# Fitting an antibody to a helix of an OmpA family protein

An exposed helix offers an antibody a curved surface on which charged and oily side chains sit close together. The binder has to cover the hydrophobic groups without stripping water from charges that it cannot pair. That is the problem at this site on a bacterial OmpA family protein, which consists mainly of a helix and the loop after it.

Target sequence: MDGGHLIEGHTDNVGNPVSNQQLSEKRAQSVKDWLVISSNVPEGRFEVKGLGDTKPIADNQTEDGKAKNRRVEIILIPSATQ

Starting antibody Fv: VH: QVQLVQSGPEVKKPGASVKVSCKASGYTFTRFGISWVRQAPGQGLEWLGWINPKNGDTNYAQKFQGRVTMTTDTSTSTASMELRSLRSDDTAVYYCARFSNRGFYSGGSGGSAIFFPWGQGTLVTVSS VL: DIQMTQSPVSLSASVGDRVTITCRASQSIDDDLNWYQQKPGRAPKLLIYYASNSVTGGPSRFSGRGSETEFSLTISSLQPEDFATYYCQQYEEEPYTFGQGTKLEIK

Structure prediction before any mutation:
Amino acid sequence: MDGGHLIEGHTDNVGNPVSNQQLSEKRAQSVKDWLVISSNVPEGRFEVKGLGDTKPIADNQTEDGKAKNRRVEIILIPSATQ
Amino acid sequence: QVQLVQSGPEVKKPGASVKVSCKASGYTFTRFGISWVRQAPGQGLEWLGWINPKNGDTNYAQKFQGRVTMTTDTSTSTASMELRSLRSDDTAVYYCARFSNRGFYSGGSGGSAIFFPWGQGTLVTVSS
Amino acid sequence: DIQMTQSPVSLSASVGDRVTITCRASQSIDDDLNWYQQKPGRAPKLLIYYASNSVTGGPSRFSGRGSETEFSLTISSLQPEDFATYYCQQYEEEPYTFGQGTKLEIK
């Protein structure tokens, strides 16, 4: 694959936006660290982004929904020269 | 496949030195650090320090400062740990482990010490 | 140095049981905690990184949780191959330190 990977961190809605942004960034970075050591893919093929609580995928009013929102997503970034 | 293969067991007398080697394969040797961790019989795990193969930098746990030397040979992808002035309580299995530290391959703050993989271990017995 | 204290020191359980072992840090380590499994005569094997993330291809029955000073590893349905000693390890600061281990025996 000539493109890269975007690793996005997410939180539930507990806490303030600044703390959630920082947590989501660290969560995504921890996944990058594992992928880099567990594979032969150079670190430059991974990009990290924290999104805090801004993109929920489930209801933050329930414990089950909060658990689903606390996640990391890995998104393939196509090569710009497609 | 990433592998760390260590040198064979050693038997030493108190006061001697021991050098344990760890040959890496299956990855670019200079991209990751090597830590050394030991385990006395029936005991838990104790970190001795790390070496950065890219530039030779080391950081030793204070307990071992002055008695341990870690080196690498990038031409053979081999890390080595020498422990001097051996005592009977240095009897342990010594492991090398590759680890990720963001400072080795990026200018990022902080590190992450995920040990993966580990070598098979080297028993060093120190007896009078 | 950050001390890591595991409990219990040992336990026995039956195949199919749910078991939980805990790890307490002497000061906050955020989520900078890994879990390892070690079988007799073998090197430790990474199970969980960053408190709760499973390694790729690892068994789904292992899960980690916790933050700050209190962490746990849960095996949801114990299998015969899970007989081992389990170690937590912090990496918030050097020296990196391990818990004293929890020996899990299968009845």

Binder residues are marked HC for the heavy chain or LC for the light chain, and unmarked residues belong to the target. Numbering runs sequentially along each chain and follows no antibody scheme. Every structure and outcome here comes from computation, with nothing measured. Each variant is built on the working design, the best so far, and compared with it.

At the start, the light chain lies along the helix from Lys26 to Trp34, and the heavy chain covers the stretch from Gln29 to Ser38.

## Variant 1

HC Arg31Gly + HC Phe116Lys + LC Tyr49Phe is predicted to destabilize the complex severely, and the starting design stays. HC Phe116 in CDR-H3 and LC Tyr49 in the framework both normally rest against Trp34, while HC Arg31 in CDR-H1 skims the loop beyond the helix. Placing a lysine charge beside the indole is a plausible cause, but the variant has no reliable pose in which to check this.

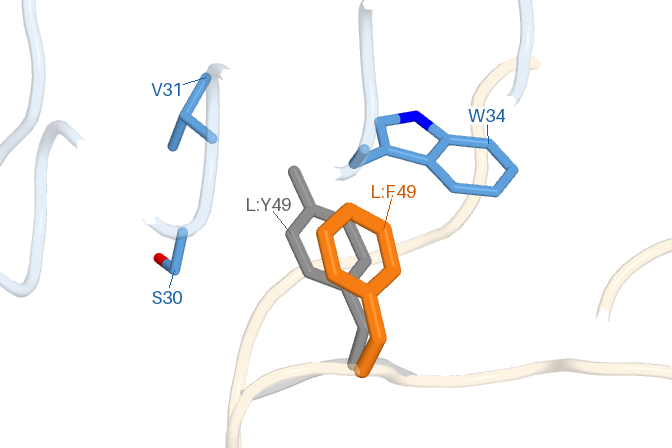
LC Tyr49Phe is overlaid on the earlier pose, with the old side chain gray, the new one orange, and target Ser30, Val31 and Trp34 blue. The close-ups each come from a single predicted structure, whose polar contacts are dashed; the text counts only contacts that most of the models share.

## Variant 2

With HC Gly26Ala + HC Arg98Ile + HC Phe99His, predicted affinity falls sharply, and the changes are dropped. In the working design, HC Arg98 at the base of CDR-H3 lies against Ile37 and hydrogen-bonds to its backbone. The other two positions only graze the target. An isoleucine side chain cannot make that bond, although with three changes and no dependable placement the cause remains open.

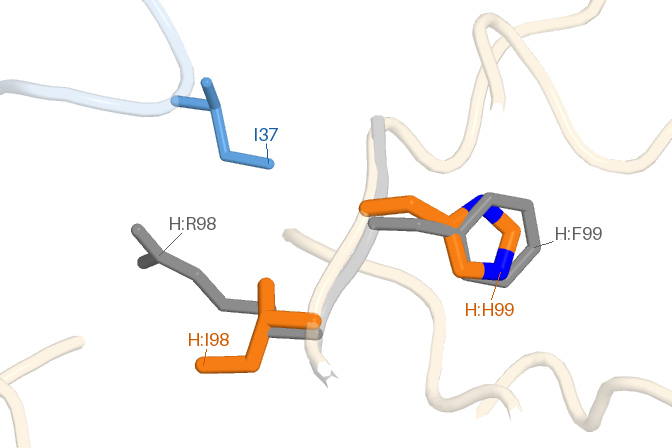
HC Arg98Ile + HC Phe99His is shown beside target Ile37, superimposed on the earlier pose.

## Variant 3

HC Arg102Tyr + HC Tyr105Arg + LC Tyr49Trp comes out far behind in the prediction and is set aside. In CDR-H3, the original HC Arg102 leans on Gln29, and HC Tyr105 has no lasting contact. LC Tyr49 fits against Val31 and Trp34, where a larger ring might crowd its neighbours. The model cannot place this variant with confidence, so crowding is only a guess.

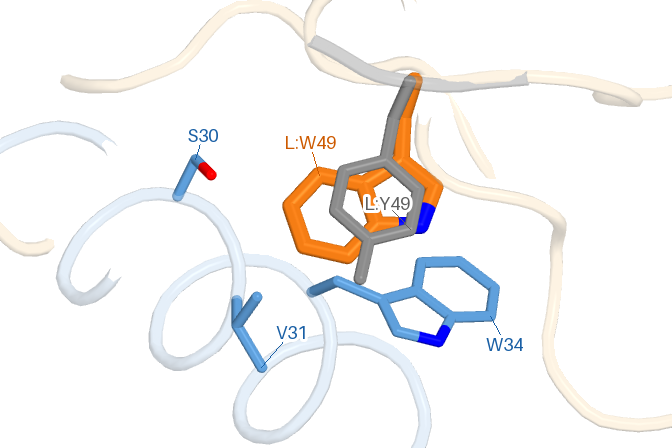
LC Tyr49Trp is laid onto the earlier pose near target Ser30, Val31 and Trp34.

## Variant 4

HC Arg102Tyr + HC Tyr105His + HC Ser106Tyr is expected to reduce affinity greatly, so the starting design remains. Of these CDR-H3 residues, only HC Arg102 has a steady partner beforehand, Gln29, and no trustworthy pose emerges afterwards. HC Arg102Tyr has now appeared in two poor variants, but HC Tyr105 is also replaced in both, and it could matter to the shape of the loop.

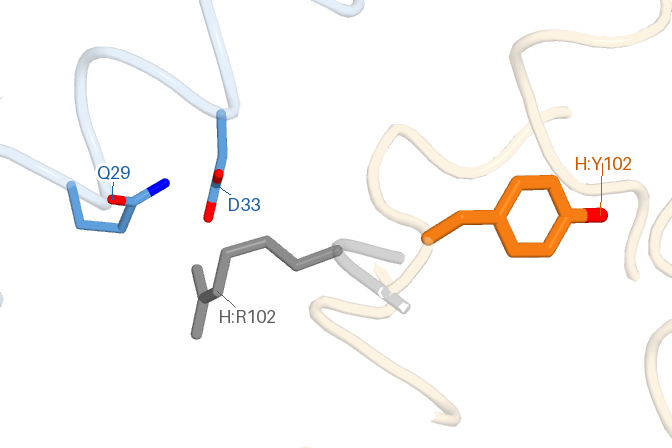
HC Arg102Tyr is superimposed on the earlier pose with target Gln29 and Asp33.

## Variant 5

HC Gly26Tyr + HC Phe116Tyr + LC Asp31Tyr is predicted to stabilize the complex and becomes the working design. The clearest difference is in CDR-L1, where LC Asp31 hardly reaches Leu23 but LC Tyr31 settles against it. An aromatic ring is a more natural neighbour for leucine than a carboxylate is.

HC Tyr116 keeps the packing on Trp34 and Ser38, and HC position 26 still only brushes Asn40. The set gains despite losing the salt bridge from LC Asp32 to Lys26, though this comparison cannot divide the credit.

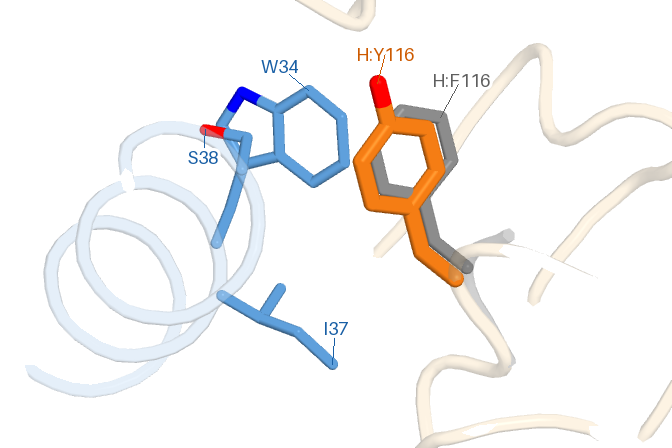
HC Phe116Tyr is shown with target Trp34, Ile37 and Ser38.

## Variant 6

Predicted affinity falls steeply with HC Tyr27His + HC Arg31Leu + LC Asp30Gln, which is discarded. In the working design, HC Arg31 hydrogen-bonds to the backbone of Val41, LC Asp30 pairs with Lys26, and HC Tyr27 grazes Asn40. Leucine has no side-chain donor and glutamine no charge, so polar anchors may be weakened at both ends of the site. The new pose is too uncertain to confirm it.

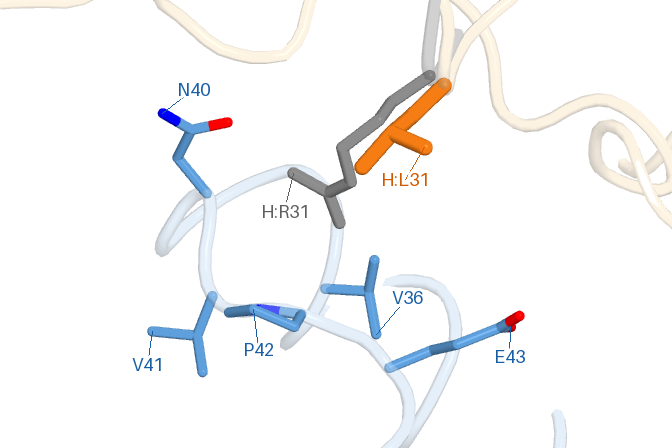
HC Arg31Leu is overlaid on the earlier pose beside target Val36, Asn40, Val41, Pro42 and Glu43.

## Variant 7

HC Tyr26Gly + LC Ser52Phe + LC Val55Leu comes out behind in the prediction and is not kept. In CDR-L2, LC Phe52 gains a contact with Arg27, and LC Leu55 meets Trp34 as the valine does. HC position 26 stays marginal. However, the neighbouring LC Thr56 loses its hydrogen bond to Trp34, which may cost more than the added packing returns.

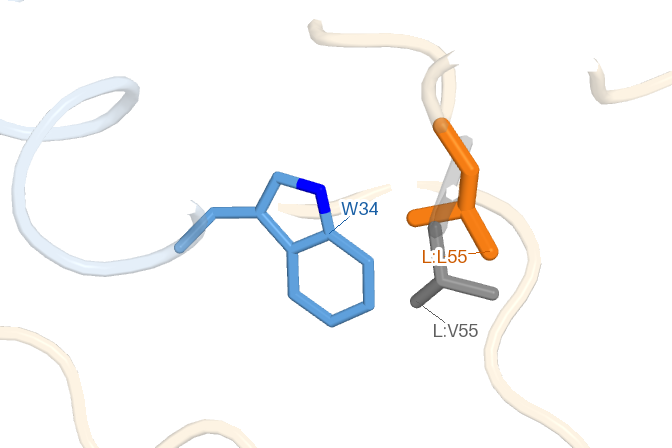
LC Val55Leu is drawn next to target Trp34.

## Variant 8

HC Ser112Ala + HC Tyr116Phe + LC Tyr31Asp is expected to reduce affinity by a wide margin, and the working design stands. HC Ala112 in CDR-H3 still touches Asp33 but lacks the serine's hydrogen bond to it. Restoring LC Asp31 gives up the packing on Leu23. HC Phe116 keeps Trp34 and Ser38 and even adds Ile37, so the contacts point toward the first two losses without separating them.

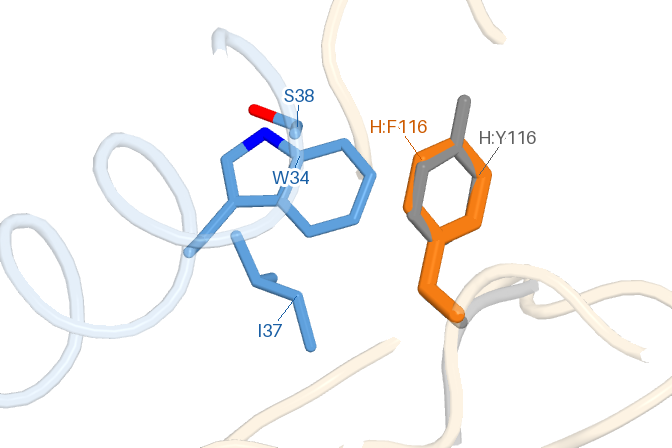
HC Tyr116Phe appears with target Trp34, Ile37 and Ser38.

## Variant 9

With HC Ser100Tyr, predicted affinity rises, and the change is carried forward. The serine in CDR-H3 scarcely reaches Asp33 and Ile37. The tyrosine lies across Asp33, Val36 and Ile37 and hydrogen-bonds to Glu43. This single change appears to suit a mixed surface, with the ring covering hydrophobic side chains and the hydroxyl available for a polar partner. The gain comes even though HC Ser112 loses its hydrogen bond to Asp33.

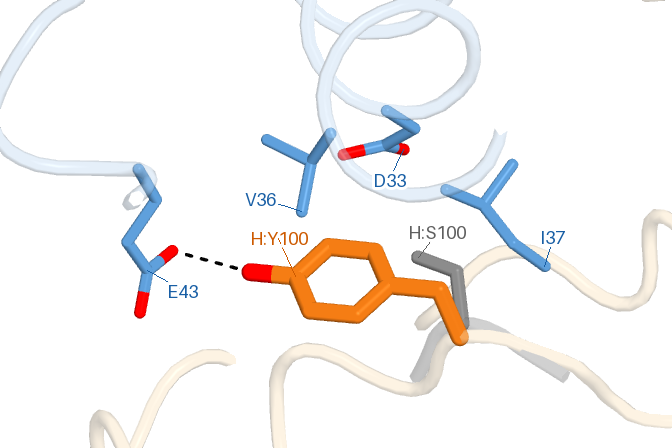
HC Ser100Tyr is shown among target Asp33, Val36, Ile37 and Glu43.

## Variant 10

HC Tyr26Lys + HC Arg98Asn + LC Tyr50Arg is predicted to destabilize the complex strongly and is dropped. HC Asn98 touches Ile37 without the backbone hydrogen bond, while HC Lys26 remains peripheral. In CDR-L2, LC Tyr50 spans Lys26, Arg27 and Ser30, and the arginine replacing it loses Arg27. It also brings positive charge to an already basic patch, so repulsion may add to the cost.

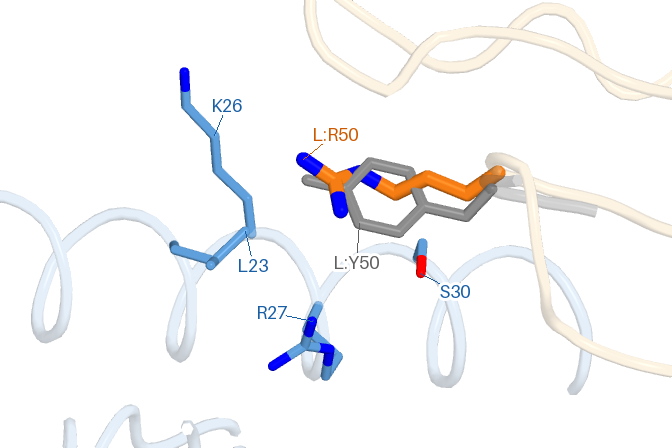
LC Tyr50Arg is drawn with target Leu23, Lys26, Arg27 and Ser30.

## Variant 11

LC Val55Ile comes out about level in the prediction, so the working design keeps valine. Both side chains rest on Trp34. The position seems to have room for one more carbon on a beta-branched residue, with no evident benefit from it.

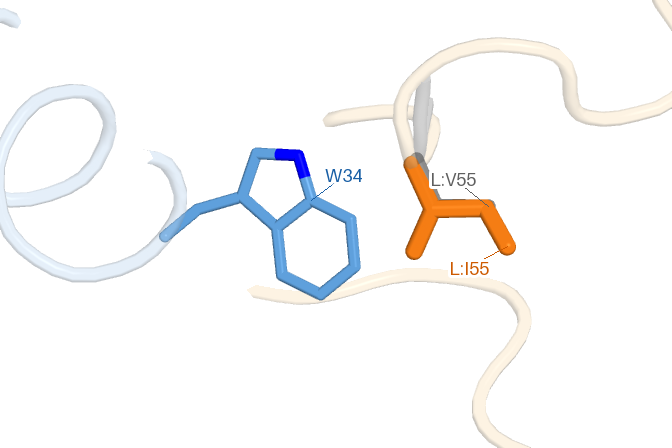
LC Val55Ile is shown beside target Trp34.

## Variant 12

HC Tyr116Asp brings a large fall in predicted affinity and is not adopted. The aspartate still meets Trp34 but no longer reaches Ser38. Elsewhere, HC Ser112 regains its bond to Asp33 and HC Ile114 picks up Ile37, yet these do not compensate. The likely penalty is the loss of a broad aromatic surface, together with partial burial of a carboxylate against the indole.

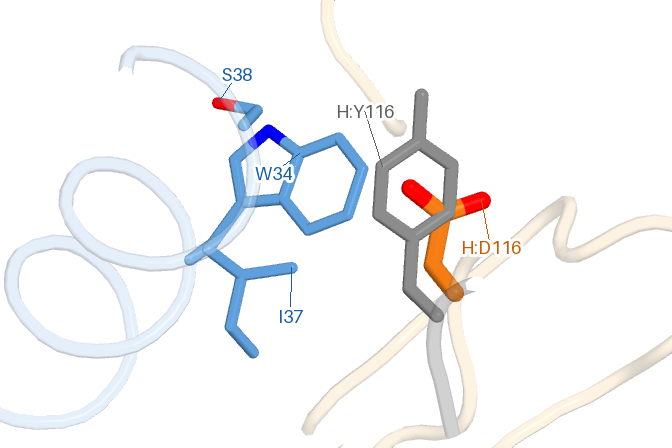
HC Tyr116Asp is pictured with target Trp34, Ile37 and Ser38.

## Variant 13

HC Ser106Gly + HC Tyr116Trp + LC Thr56Pro is expected to reduce affinity, and none of it is retained. HC Trp116 adds Ile37 to the existing Trp34 and Ser38 contacts, HC Ile114 also reaches Ile37, and HC Ser112 bonds to Asp33. Against this, HC Gly106 loses a faint touch on Glu43, and LC Pro56 replaces a hydrogen bond to Trp34 with simple packing. As in variant 7, losing that bond accompanies a setback, although neither variant isolates it.

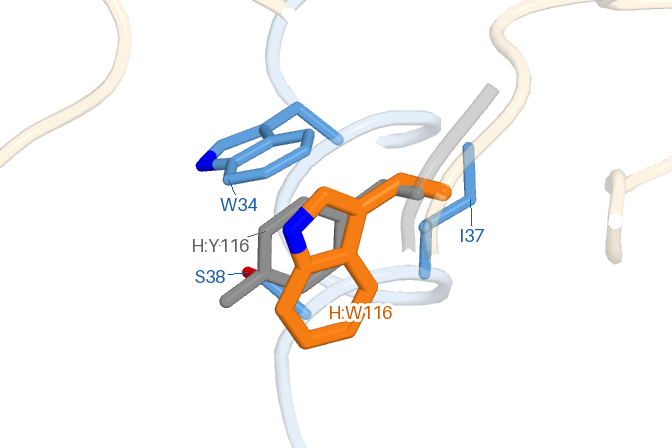
HC Tyr116Trp is shown alongside target Trp34, Ile37 and Ser38.

## Variant 14

Predicted affinity falls with LC Tyr31Thr, so the tyrosine stays. Threonine makes no steady contact where the ring lies on Leu23. This single change shows that LC Tyr31 contributes in the model. Since aspartate also engages Leu23 poorly, reach and hydrophobic surface probably matter more here than simply being uncharged.

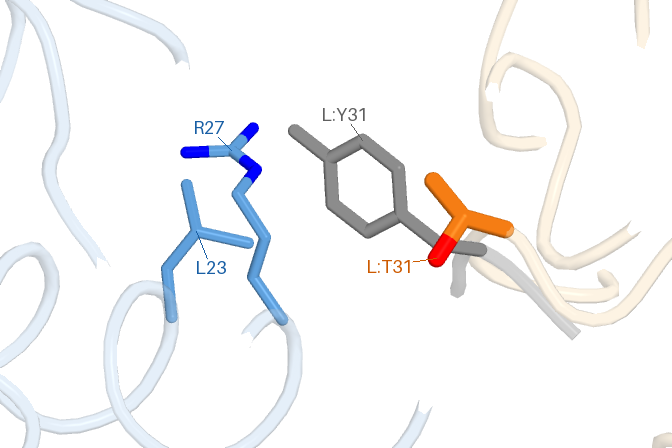
LC Tyr31Thr is drawn near target Leu23 and Arg27.

## Variant 15

HC Arg98Asp is predicted to destabilize the complex, and arginine is kept. The short aspartate loses the hydrogen bond to the Ile37 backbone and only skims that residue. Carbonyls near the C-terminal end of a helix often lack partners, which suits a long, positive donor. That reading also fits the isoleucine and asparagine variants, whose larger losses involve other changes too.

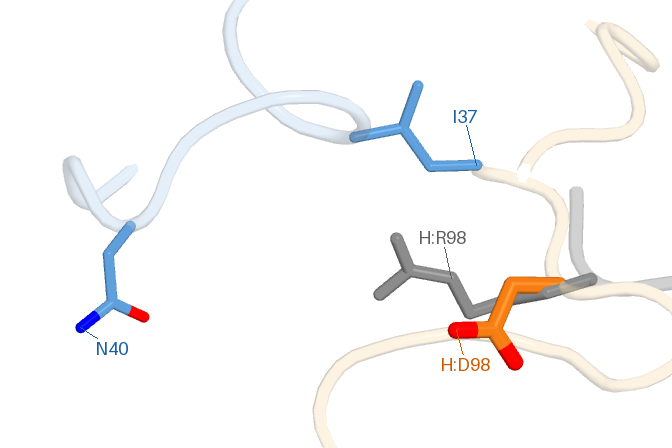
HC Arg98Asp appears with target Ile37 and Asn40.

## Variant 16

LC Tyr50Gln comes out far behind in the prediction and is set aside. Glutamine hydrogen-bonds to Ser30 and the backbone of Lys26, and HC Ser112 recovers its bond to Asp33. But the ring's packing on Lys26 and Arg27 disappears, as does a hydrogen bond from LC Asn53 to Ser30. The long stems of those basic side chains seem to favor a flat ring, whereas new hydrogen bonds may do little more than replace bonds to water.

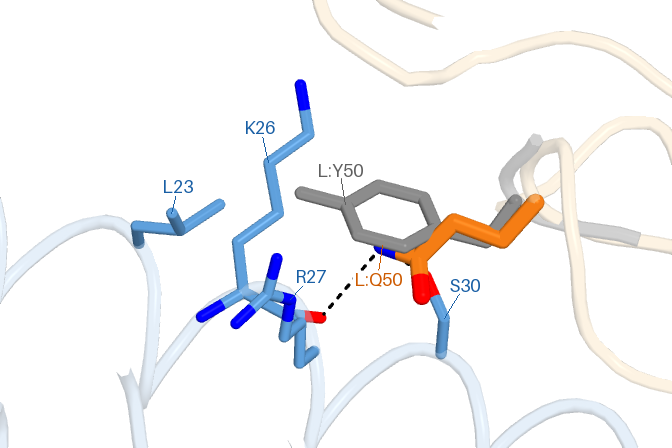
LC Tyr50Gln is shown with target Leu23, Lys26, Arg27 and Ser30.

## Variant 17

LC Asp32Tyr + LC Tyr50Phe + LC Val55Ile is expected to enhance affinity, and all three changes enter the working design. LC Phe50 keeps Lys26, Arg27 and Ser30 and also reaches Leu23, suggesting that the ring matters more than the hydroxyl. LC Tyr32 lightly touches Lys26, where the aspartate no longer has a steady contact. LC Ile55 stays on Trp34. Its neutral result in variant 11 points to the other two changes, or to the combination, as the source of the gain.

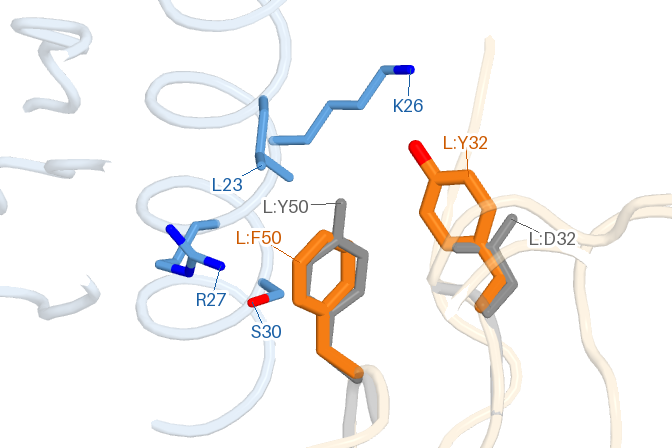
LC Tyr50Phe + LC Asp32Tyr is drawn with target Leu23, Lys26, Arg27 and Ser30.

## The final design

Variant 17 is the best overall and comes out far ahead of the start in the prediction, with a confidently modelled interface. It carries HC Gly26Tyr + HC Ser100Tyr + HC Phe116Tyr + LC Asp31Tyr + LC Asp32Tyr + LC Tyr50Phe + LC Val55Ile.

Final sequence: VH: QVQLVQSGPEVKKPGASVKVSCKASYYTFTRFGISWVRQAPGQGLEWLGWINPKNGDTNYAQKFQGRVTMTTDTSTSTASMELRSLRSDDTAVYYCARFYNRGFYSGGSGGSAIFYPWGQGTLVTVSS VL: DIQMTQSPVSLSASVGDRVTITCRASQSIDYYLNWYQQKPGRAPKLLIYFASNSITGGPSRFSGRGSETEFSLTISSLQPEDFATYYCQQYEEEPYTFGQGTKLEIK

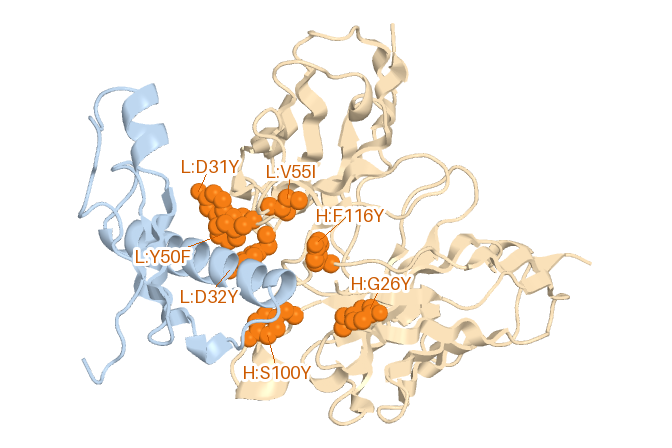
The whole final complex is shown with the target pale blue, the binder pale orange, and side chains that differ from the start as orange spheres.

## What this target wants from a binder

The predictions favor aromatic rings laid along the helix. LC Tyr31 and LC Phe50 cover the end around Leu23, HC Tyr100 spans Asp33, Val36 and Ile37, and HC Tyr116 rests on Trp34 and Ser38. At each of these four positions, a single-change comparison favors a ring over a smaller polar residue. Trp34 is further enclosed by LC Leu46, LC Tyr49 and LC position 55, where valine and isoleucine serve about equally.

Around this packing, the favored design keeps well-placed polar partners. The best supported is the long, positive HC Arg98 at the Ile37 backbone. Salt bridges join LC Asp30 to Lys26, HC Arg102 to Asp33 and HC Arg31 to Glu43, while LC Asn53 and LC Thr56 hydrogen-bond to Ser30 and Trp34 respectively. None of those five is tested alone.

The predictions argue against charge at HC position 116, an acid at HC position 98, a short side chain at LC position 31 and loss of the ring at LC position 50. They also give no support to extra bulk around Trp34. They favor adding a ring where a small residue falls short of the helix, while keeping the existing aromatic contacts in place.